The target was the ribonuclease VapC from a Trueperaceae bacterium: MILLDTHAWLWWLSDPGRLSRAAEERIELARRDGRIVVSAISVWEAALLVKKGRLELTVDMTTLVRGCLALSFLRFEAIDPAIVLGAVELSPFHPDPADRMIVATALRLGAPLVTKDARIRASGSVEAIW

The starting design was a 90-residue minibinder: QEKIKINFKFYKRMRKLLKKALKKEGYDLDEVLDELEESDPEDRDEIVKEIRKIFKKYSDFDDIIDFVDSVDNKELYELLQFIRIIFKNQ

Folding the sequences together gives this model.
Amino acid sequence: MILLDTHAWLWWLSDPGRLSRAAEERIELARRDGRIVVSAISVWEAALLVKKGRLELTVDMTTLVRGCLALSFLRFEAIDPAIVLGAVELSPFHPDPADRMIVATALRLGAPLVTKDARIRASGSVEAIW
Amino acid sequence: QEKIKINFKFYKRMRKLLKKALKKEGYDLDEVLDELEESDPEDRDEIVKEIRKIFKKYSDFDDIIDFVDSVDNKELYELLQFIRIIFKNQ
């Protein structure tokens, strides 16, 4: 089982060459096991990046989500109160709420997180792959 | 300054290779994908097997071919539905 952060999820869908070799290999292993996970907060984060002009999609977010839901090897993990409370208890160097929810989700699942984010990777809060 | 563009390059290449392979057997990709989406579950597996056979017959060595070989018929059906959903209105 592996959790993708927002950017890793989007790069994997479009241009896996943007992933590190380690990330690409671990995602392929998780795909074969049907155990790729993306937090629901990543859908919110991607939608905001589109509104801000920081992300350009050739489809709208509803179409992207519907396409992803056709893939049984990938699922969206909902944010429940346990994840939210776990996110509050994280170390203070995770200031961004989306990052906190994603890290808390990975910890609850006992899954490594694929992320390029240097702050998450340096934190030791979660097993990070890059 | 950094704007991320997501145009589904990997699946766009897969679609192009599949379209080329199907055309060599006289099939139109969009019609095949519509037929596959409308197929009963019992017929679905046979349609996917034929698509895989045609794809392997007319495609050269490519990371796309290696990926298609790595997925089972259920996953290939799902990837074809993903392609249909993402590219239908383009």
């Amino acid at each position: 089982m592996i959790l993708l952060d927002t950017h890793a999820w989007l790069w994997w869908l479009s241009d896996p060459g943007r992933l590190s070799r380690a990330a690409e290999e671990r995602i392929e292993l998780a795909r074969r096991d049907g155990r790729i996970v993306v937090s629901a907060i990543s859908v919110w984060e991607a939608a905001l990046l589109v509104k801000k002009g920081r992300l350009e999609l050739t489809v709208d977010m509803t179409t992207l989500v519907r396409g992803c839901l056709a893939l049984s090897f990938l699922r969206f993990e909902a944010i429940d109160p346990a994840i939210v409370l776990g996110a509050v208890e994280l170390s203070p160097f995770h200031p961004d709420p989306a990052d906190r929810m994603i890290v808390a989700t990975a910890l609850r699942l006992g899954a490594p997180l694929v992320t390029k984010d240097a702050r998450i990777r340096a934190s030791g809060s979660v097993e990070a792959i890059w | 300054q950094e704007k991320i563009k997501i145009n589904f390059k990997f699946y766009k290449r897969m679609r192009k290779l599949l379209k080329k392979a199907l055309k060599k057997e006289g099939y139109d990709l969009d019609e095949v994908l519509d037929e596959l989406e409308e197929s009963d579950p019992e017929d679905r597996d046979e349609i996917v097997k034929e698509i895989r056979k045609i794809f392997k017959k007319y495609s050269d060595f490519d990371d796309i071919i290696d990926f298609v070989d790595s997925v089972d018929n259920k996953e290939l059906y799902e990837l074809l539905q993903f392609i249909r959903i993402i590219f239908k209105n383009q």

The site had two main parts. The binder's first strand paired with the target's R54 to T58, and the loop and helix that followed met target S14. Alongside, the binder's fifth helix lay across a largely hydrophobic target surface from V59 to F73, with target R31 at its edge. All structures and outcomes here came from computation, and none was checked by experiment. Mutations always refer to the binder, and each trial was built on and compared with the best design so far, the incumbent.

Trial 1 was K3P+L79V. K3 had rested on target R54 and E56, and L79 on target F73. The pair was predicted to be helpful and became the incumbent. P3 added target L55 to its contacts and V79 stayed on F73, though binder I4 lost target H7. Proline may have stiffened the approach to the strand, but its share of the gain was not isolated.

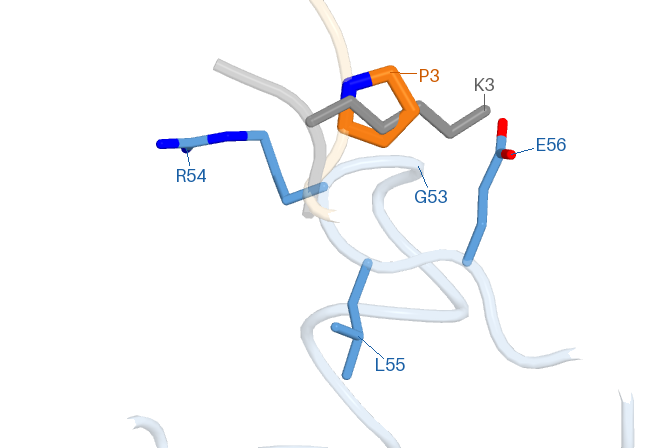
K3P beside target G53, R54, L55 and E56, with the old side chain gray, the new one orange and the target's residues blue. In every panel, a dashed line is a polar contact in that particular model; the text follows the consensus of the predictions, so the two can differ.

Trial 2 combined F8S+F67E. F8 had nestled against target L13, V59 and L64, with a backbone hydrogen bond to S14, while F67 leaned on target R31. This was predicted to be harmful. The binder changed pose, with S8 holding only target L13 and E67 reaching target S72 and F73. Serine probably could not fill the hydrophobic space left by the ring.

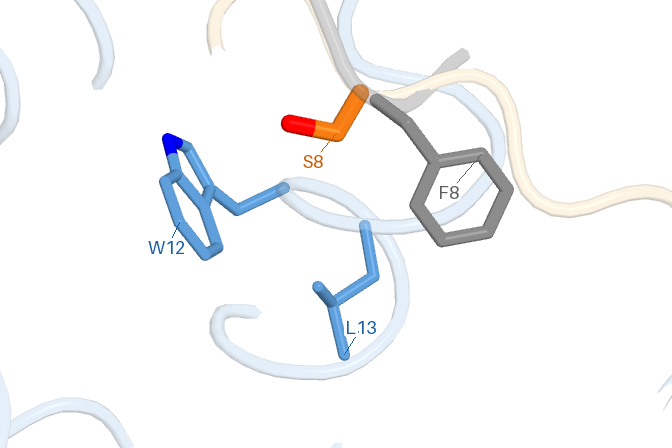
F8S near target W12 and L13, with the old binder laid onto the new pose.

Trial 3 brought I4V+N7D+S70A+V71Y. I4 had paired with the target's strand and touched L55. N7 and S70 had hydrogen-bonded to target S14 and R31 respectively, and V71 only grazed R31. The set was predicted to be helpful, and all four were carried forward. V4 and D7 preserved the old contacts, A70 bonded to R31 through its backbone, and Y71 settled against target R31 and F73. A broad ring suits both arginine and phenylalanine, making Y71 a plausible but unproven source of the gain.

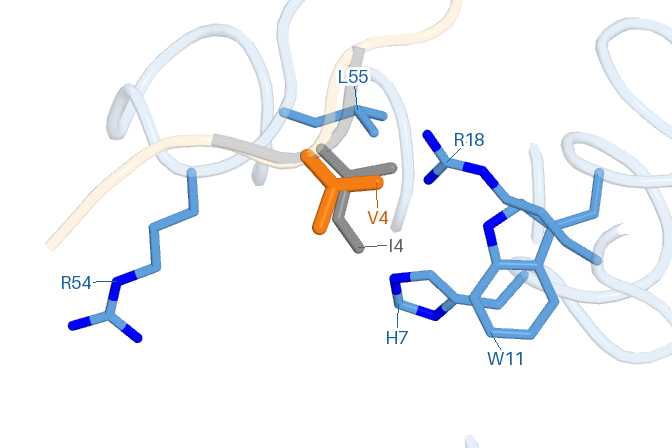
I4V among target H7, W11, R18, R54 and L55.

In trial 4, D7G+A70D replaced residues that hydrogen-bonded to target S14 and R31, respectively. The prediction was that this would be harmful. G7 kept only its backbone bond, and binder Y71 left target F73. D70 formed salt bridges with target R31 and R32 but sat near target E28, whose like charge may have offset them.

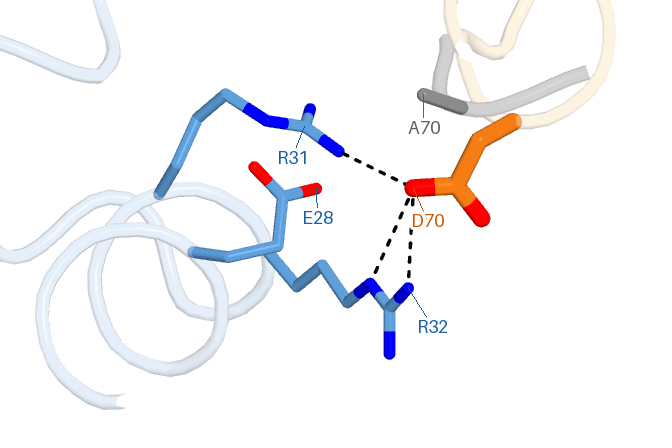
A70D with target E28, R31 and R32.

Trial 5 tested F8I+Y11H. Both rings had lain on target L13, with F8 also covering S14, V59 and L64. The change was predicted to be very harmful. Both replacements merely brushed the target, and binder D7 lost its bonds to target S14. Losing this hydrophobic bulk apparently loosened the neighboring loop too.

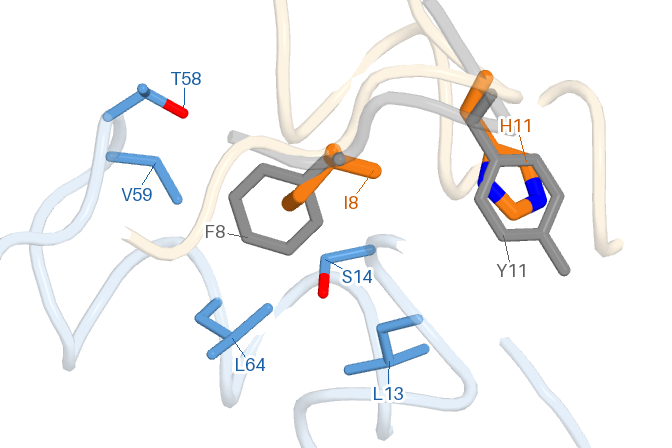
F8I and Y11H facing target L13, S14, T58, V59 and L64.

Trial 6 was F10L+Y71N+Q81Y+I86L. On the target, F10 had touched P16 and bonded to the S14 backbone, Y71 covered R31 and F73, Q81 skimmed A70, and I86 met V59, T63 and L64. Together they were predicted to be strongly harmful. L10 retained its contacts and Y81 gained a firmer one with target A70, but N71 only hydrogen-bonded to R31 and L86 reached only V59. Thinner packing at binder positions 71 and 86 was a likely cost.

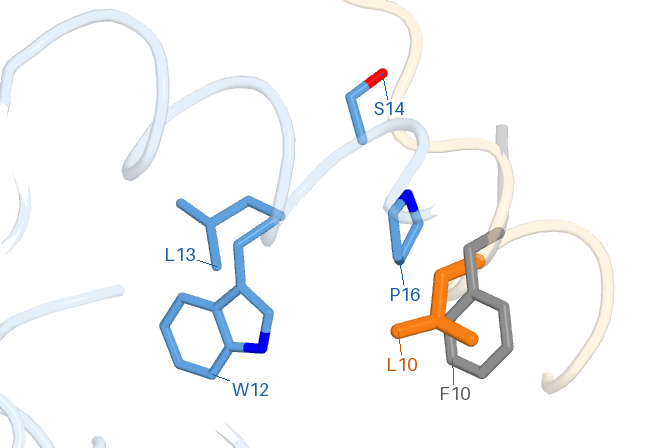
F10L beside target W12, L13, S14 and P16.

Trial 7 introduced I6D+F10L+F82D+I85V. I6 had paired with target E56 and T58 while touching L10, S14 and L57. F10 sat at target S14 and P16, F82 on target L13, G67 and L71, and I85 on target R66 and G67. This combination was predicted to be very harmful, and no reliable complex emerged. Two carboxylates in hydrophobic surroundings would be costly to bury, which may explain it.

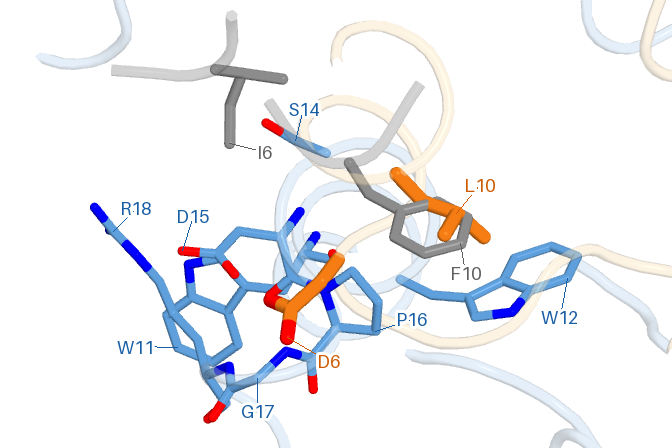
I6D and F10L overlaid on the earlier design's pose, near target W11, W12, S14, D15, P16, G17 and R18.

Trial 8 made V4Y+K9T+Y71Q+I86A. V4 had lain on target L55, K9 formed a salt bridge with target D15, Y71 covered target R31 and F73, and I86 met target V59, T63 and L64. The predicted effect was severely harmful. The binder could not be placed with confidence, perhaps because a charge pair and two packing side chains went at once.

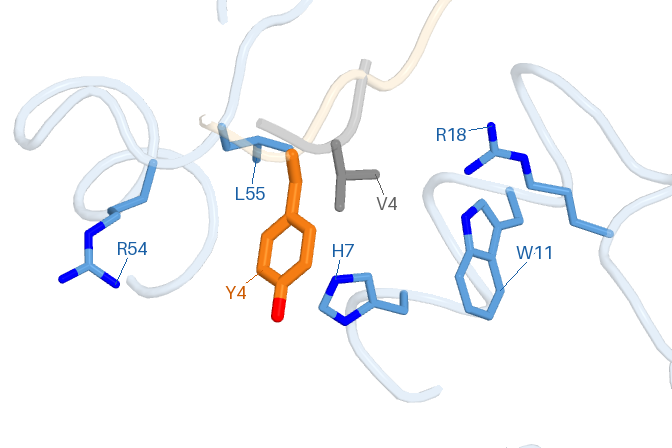
V4Y among target H7, W11, R18, R54 and L55.

Next came trial 9, P3Y+E78W+V79N+I85M. P3 had touched target R54 to E56, and E78 lay along target A70 to S72, hydrogen-bonding to that serine. V79 met target F73, and I85 target R66 and G67. These mutations were predicted to be very harmful, leaving the pose uncertain. Tryptophan cannot accept hydrogen bonds as glutamate does, and asparagine is a poor partner for F73, so either could have contributed.

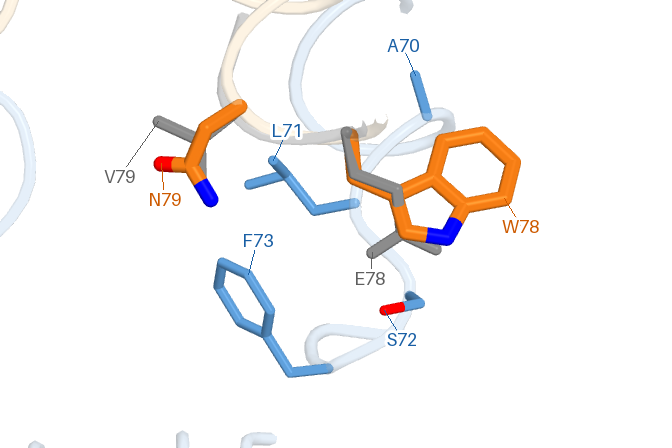
E78W and V79N opposite target A70, L71, S72 and F73.

Trial 10, P3D+I6L+E78I+V79M, altered P3 and I6 along the target's strand, and E78 and V79 at target S72 and F73. It was predicted to be highly harmful. Again there was no dependable pose to inspect. Isoleucine could not supply E78's hydrogen bonds, and D3 might have repelled target E56.

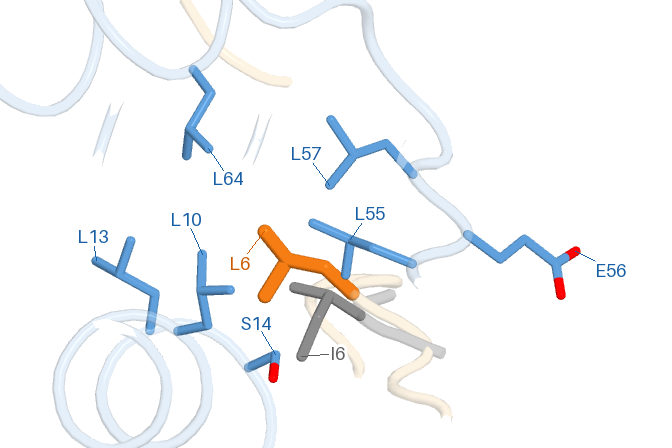
I6L with target L10, L13, S14, L55, E56, L57 and L64.

Trial 11 paired K74Y+I85F. K74 had hydrogen-bonded to target S72, and I85 rested on target R66 and G67. The two rings were predicted to be very harmful. Y74 scarcely reached S72, and F85 kept only G67. Across the interface, binder D7 and F8 lost their bonds to target S14, suggesting that added bulk had unseated the binder.

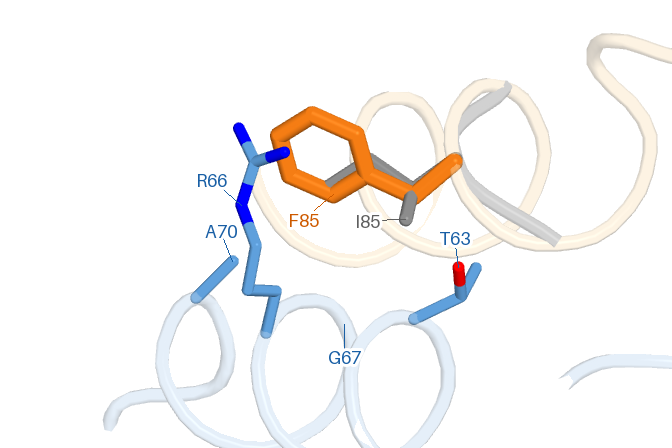
I85F beside target T63, R66, G67 and A70.

In trial 12, I85N+I86Q changed the isoleucines covering target R66 and G67, and target V59, T63 and L64. This was predicted to be strongly harmful. N85 only grazed T63, while Q86 touched it and bonded to its backbone. Binder D7 again let go of target S14. A new hydrogen bond seemed a poor exchange for hydrophobic coverage.

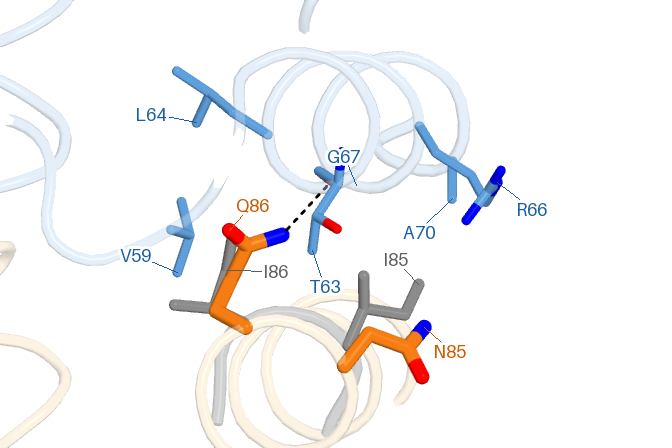
I85N and I86Q near target V59, T63, L64, R66, G67 and A70.

Trial 13 used K74L+V79A, at the residues contacting target S72 and F73, respectively. The result was predicted to be very harmful. Neither replacement held a steady contact, presumably because leucine's side chain cannot hydrogen-bond and alanine's was too short.

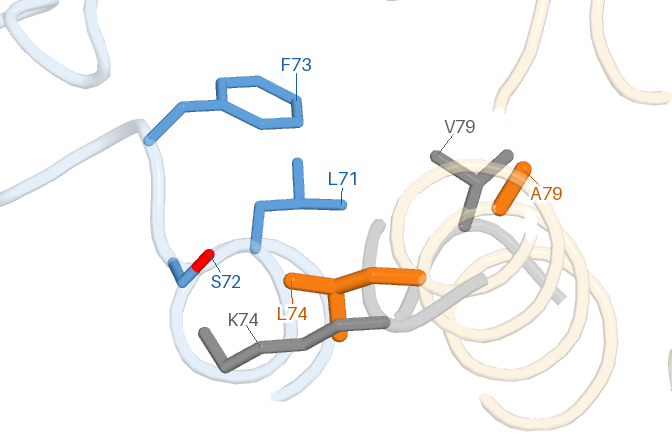
K74L and V79A opposite target L71, S72 and F73.

Trial 14 was I6L+V79I. I6 had touched target L10, S14 and L57 and paired with E56 and T58, while V79 lay on target F73. The swaps were predicted to be severely harmful. I79 stayed on F73 and L6 even added target L55, but its backbone bond to T58 vanished, as did some bonds from binder D7 and F8 to target S14. Leucine lacks isoleucine's strand-favoring beta branch and may have disturbed the pairing, although I79 could not be excluded.

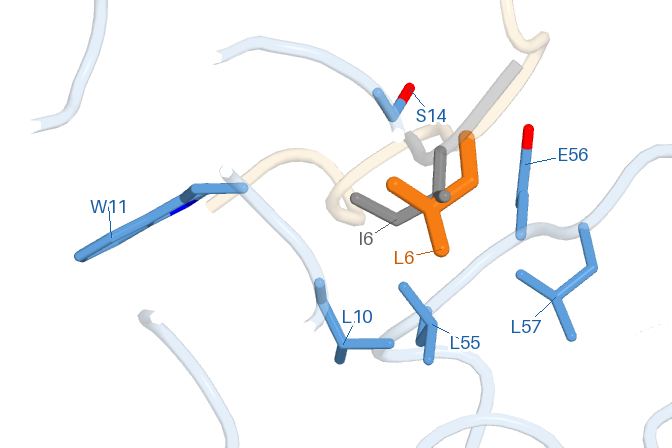
I6L among target L10, W11, S14, L55, E56 and L57.

Trial 15 applied P3N+V4F+V79I+I86Y. P3 and V4 had lined target R54 to E56, V79 met target F73, and I86 covered target V59, T63 and L64. The set was predicted to be very harmful and gave no trustworthy pose. The rings may have crowded their sites, but there were no contacts to confirm this.

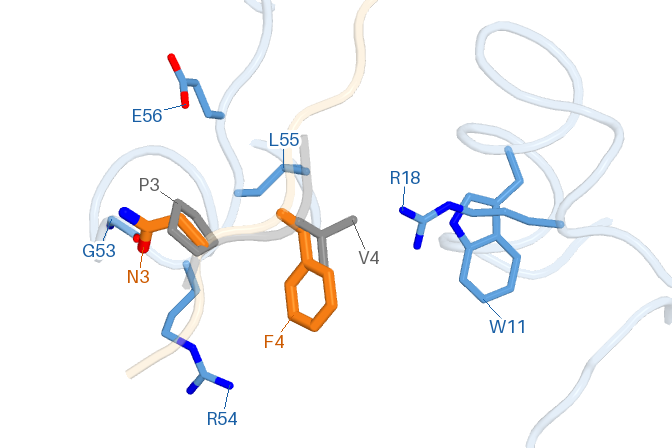
P3N and V4F near target W11, R18, G53, R54, L55 and E56.

Trial 16 combined A70W+K74R+E75D+I86T. Binder A70 and E75 had held target R31 by a backbone bond and a salt bridge, K74 bonded to target S72, and I86 covered target V59, T63 and L64. This was predicted to be harmful. D75 kept the bridge and added target F73, but W70 and R74 hardly met their partners, and T86 retained only V59. New contacts elsewhere, including binder K12 with target T58, apparently did not repay these losses or that of binder D7's bonds to target S14.

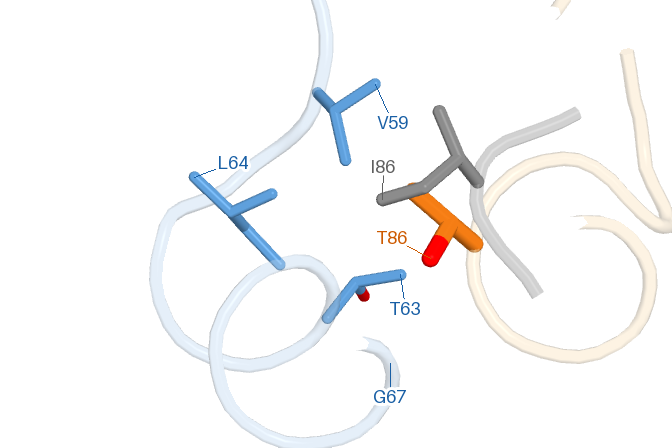
I86T beside target V59, T63, L64 and G67.

Trial 17 was P3K+D7G, where P3 had lain along target R54 to E56 and D7 bonded to target S14. The pair was predicted to be harmful. K3 gained target G53 and a salt bridge with E56 but gave up L55. G7 kept only its backbone bond, and binder K9 lost its bridge to target D15. As in trial 4, glycine may have made the loop too flexible.

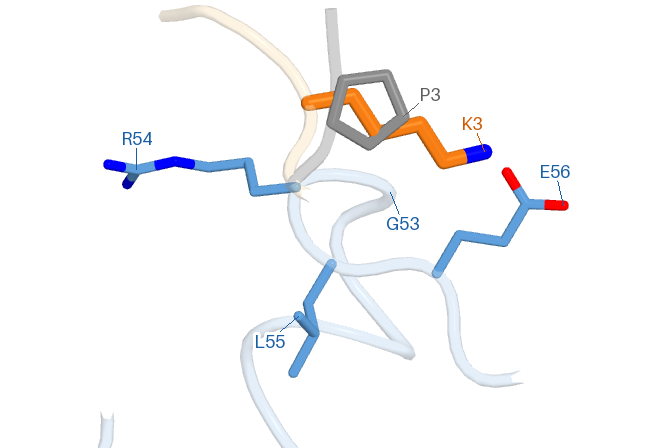
P3K with target G53, R54, L55 and E56.

The best design overall came from trial 3 and carried K3P+I4V+N7D+S70A+V71Y+L79V. It was predicted to improve on the start, with a confidently modelled interface: QEPVKIDFKFYKRMRKLLKKALKKEGYDLDEVLDELEESDPEDRDEIVKEIRKIFKKYSDFDDIIDFVDAYDNKELYEVLQFIRIIFKNQ

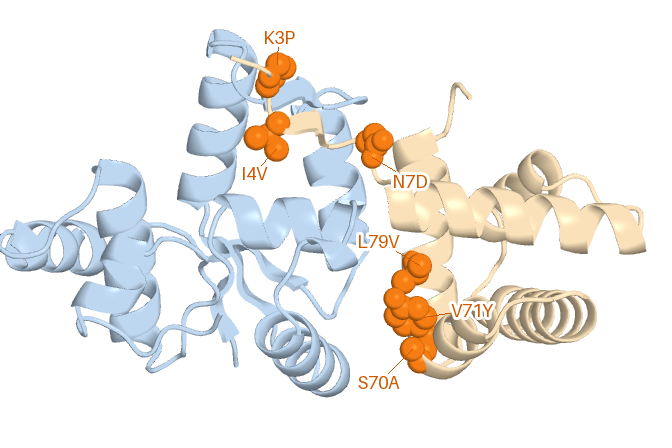
The whole final complex, with the target pale blue, the binder pale orange and side chains that differ from the start as orange spheres.

Because mutations always came in groups, the preferences of single positions remained inferences. Along the target's strand, the predictions favored proline at binder position 3 and beta-branched V4 and I6. Around target L13 to D15, they favored a hydrogen-bonding side chain at 7, aromatic F8 and Y11, and K9 for the salt bridge.

Across the rest of the site, they favored binder F82, I85 and I86 for hydrophobic coverage, V79 and Y71 against target F73, K74 and E78 bonding to target S72, and a small residue at 70 with acidic E75 by target R31. They argued against glycine at 7, polar or charged groups in the hydrophobic core of the interface, bulky rings at 4, 74, 85 or 86, and any gain of a salt bridge that came at the expense of existing packing.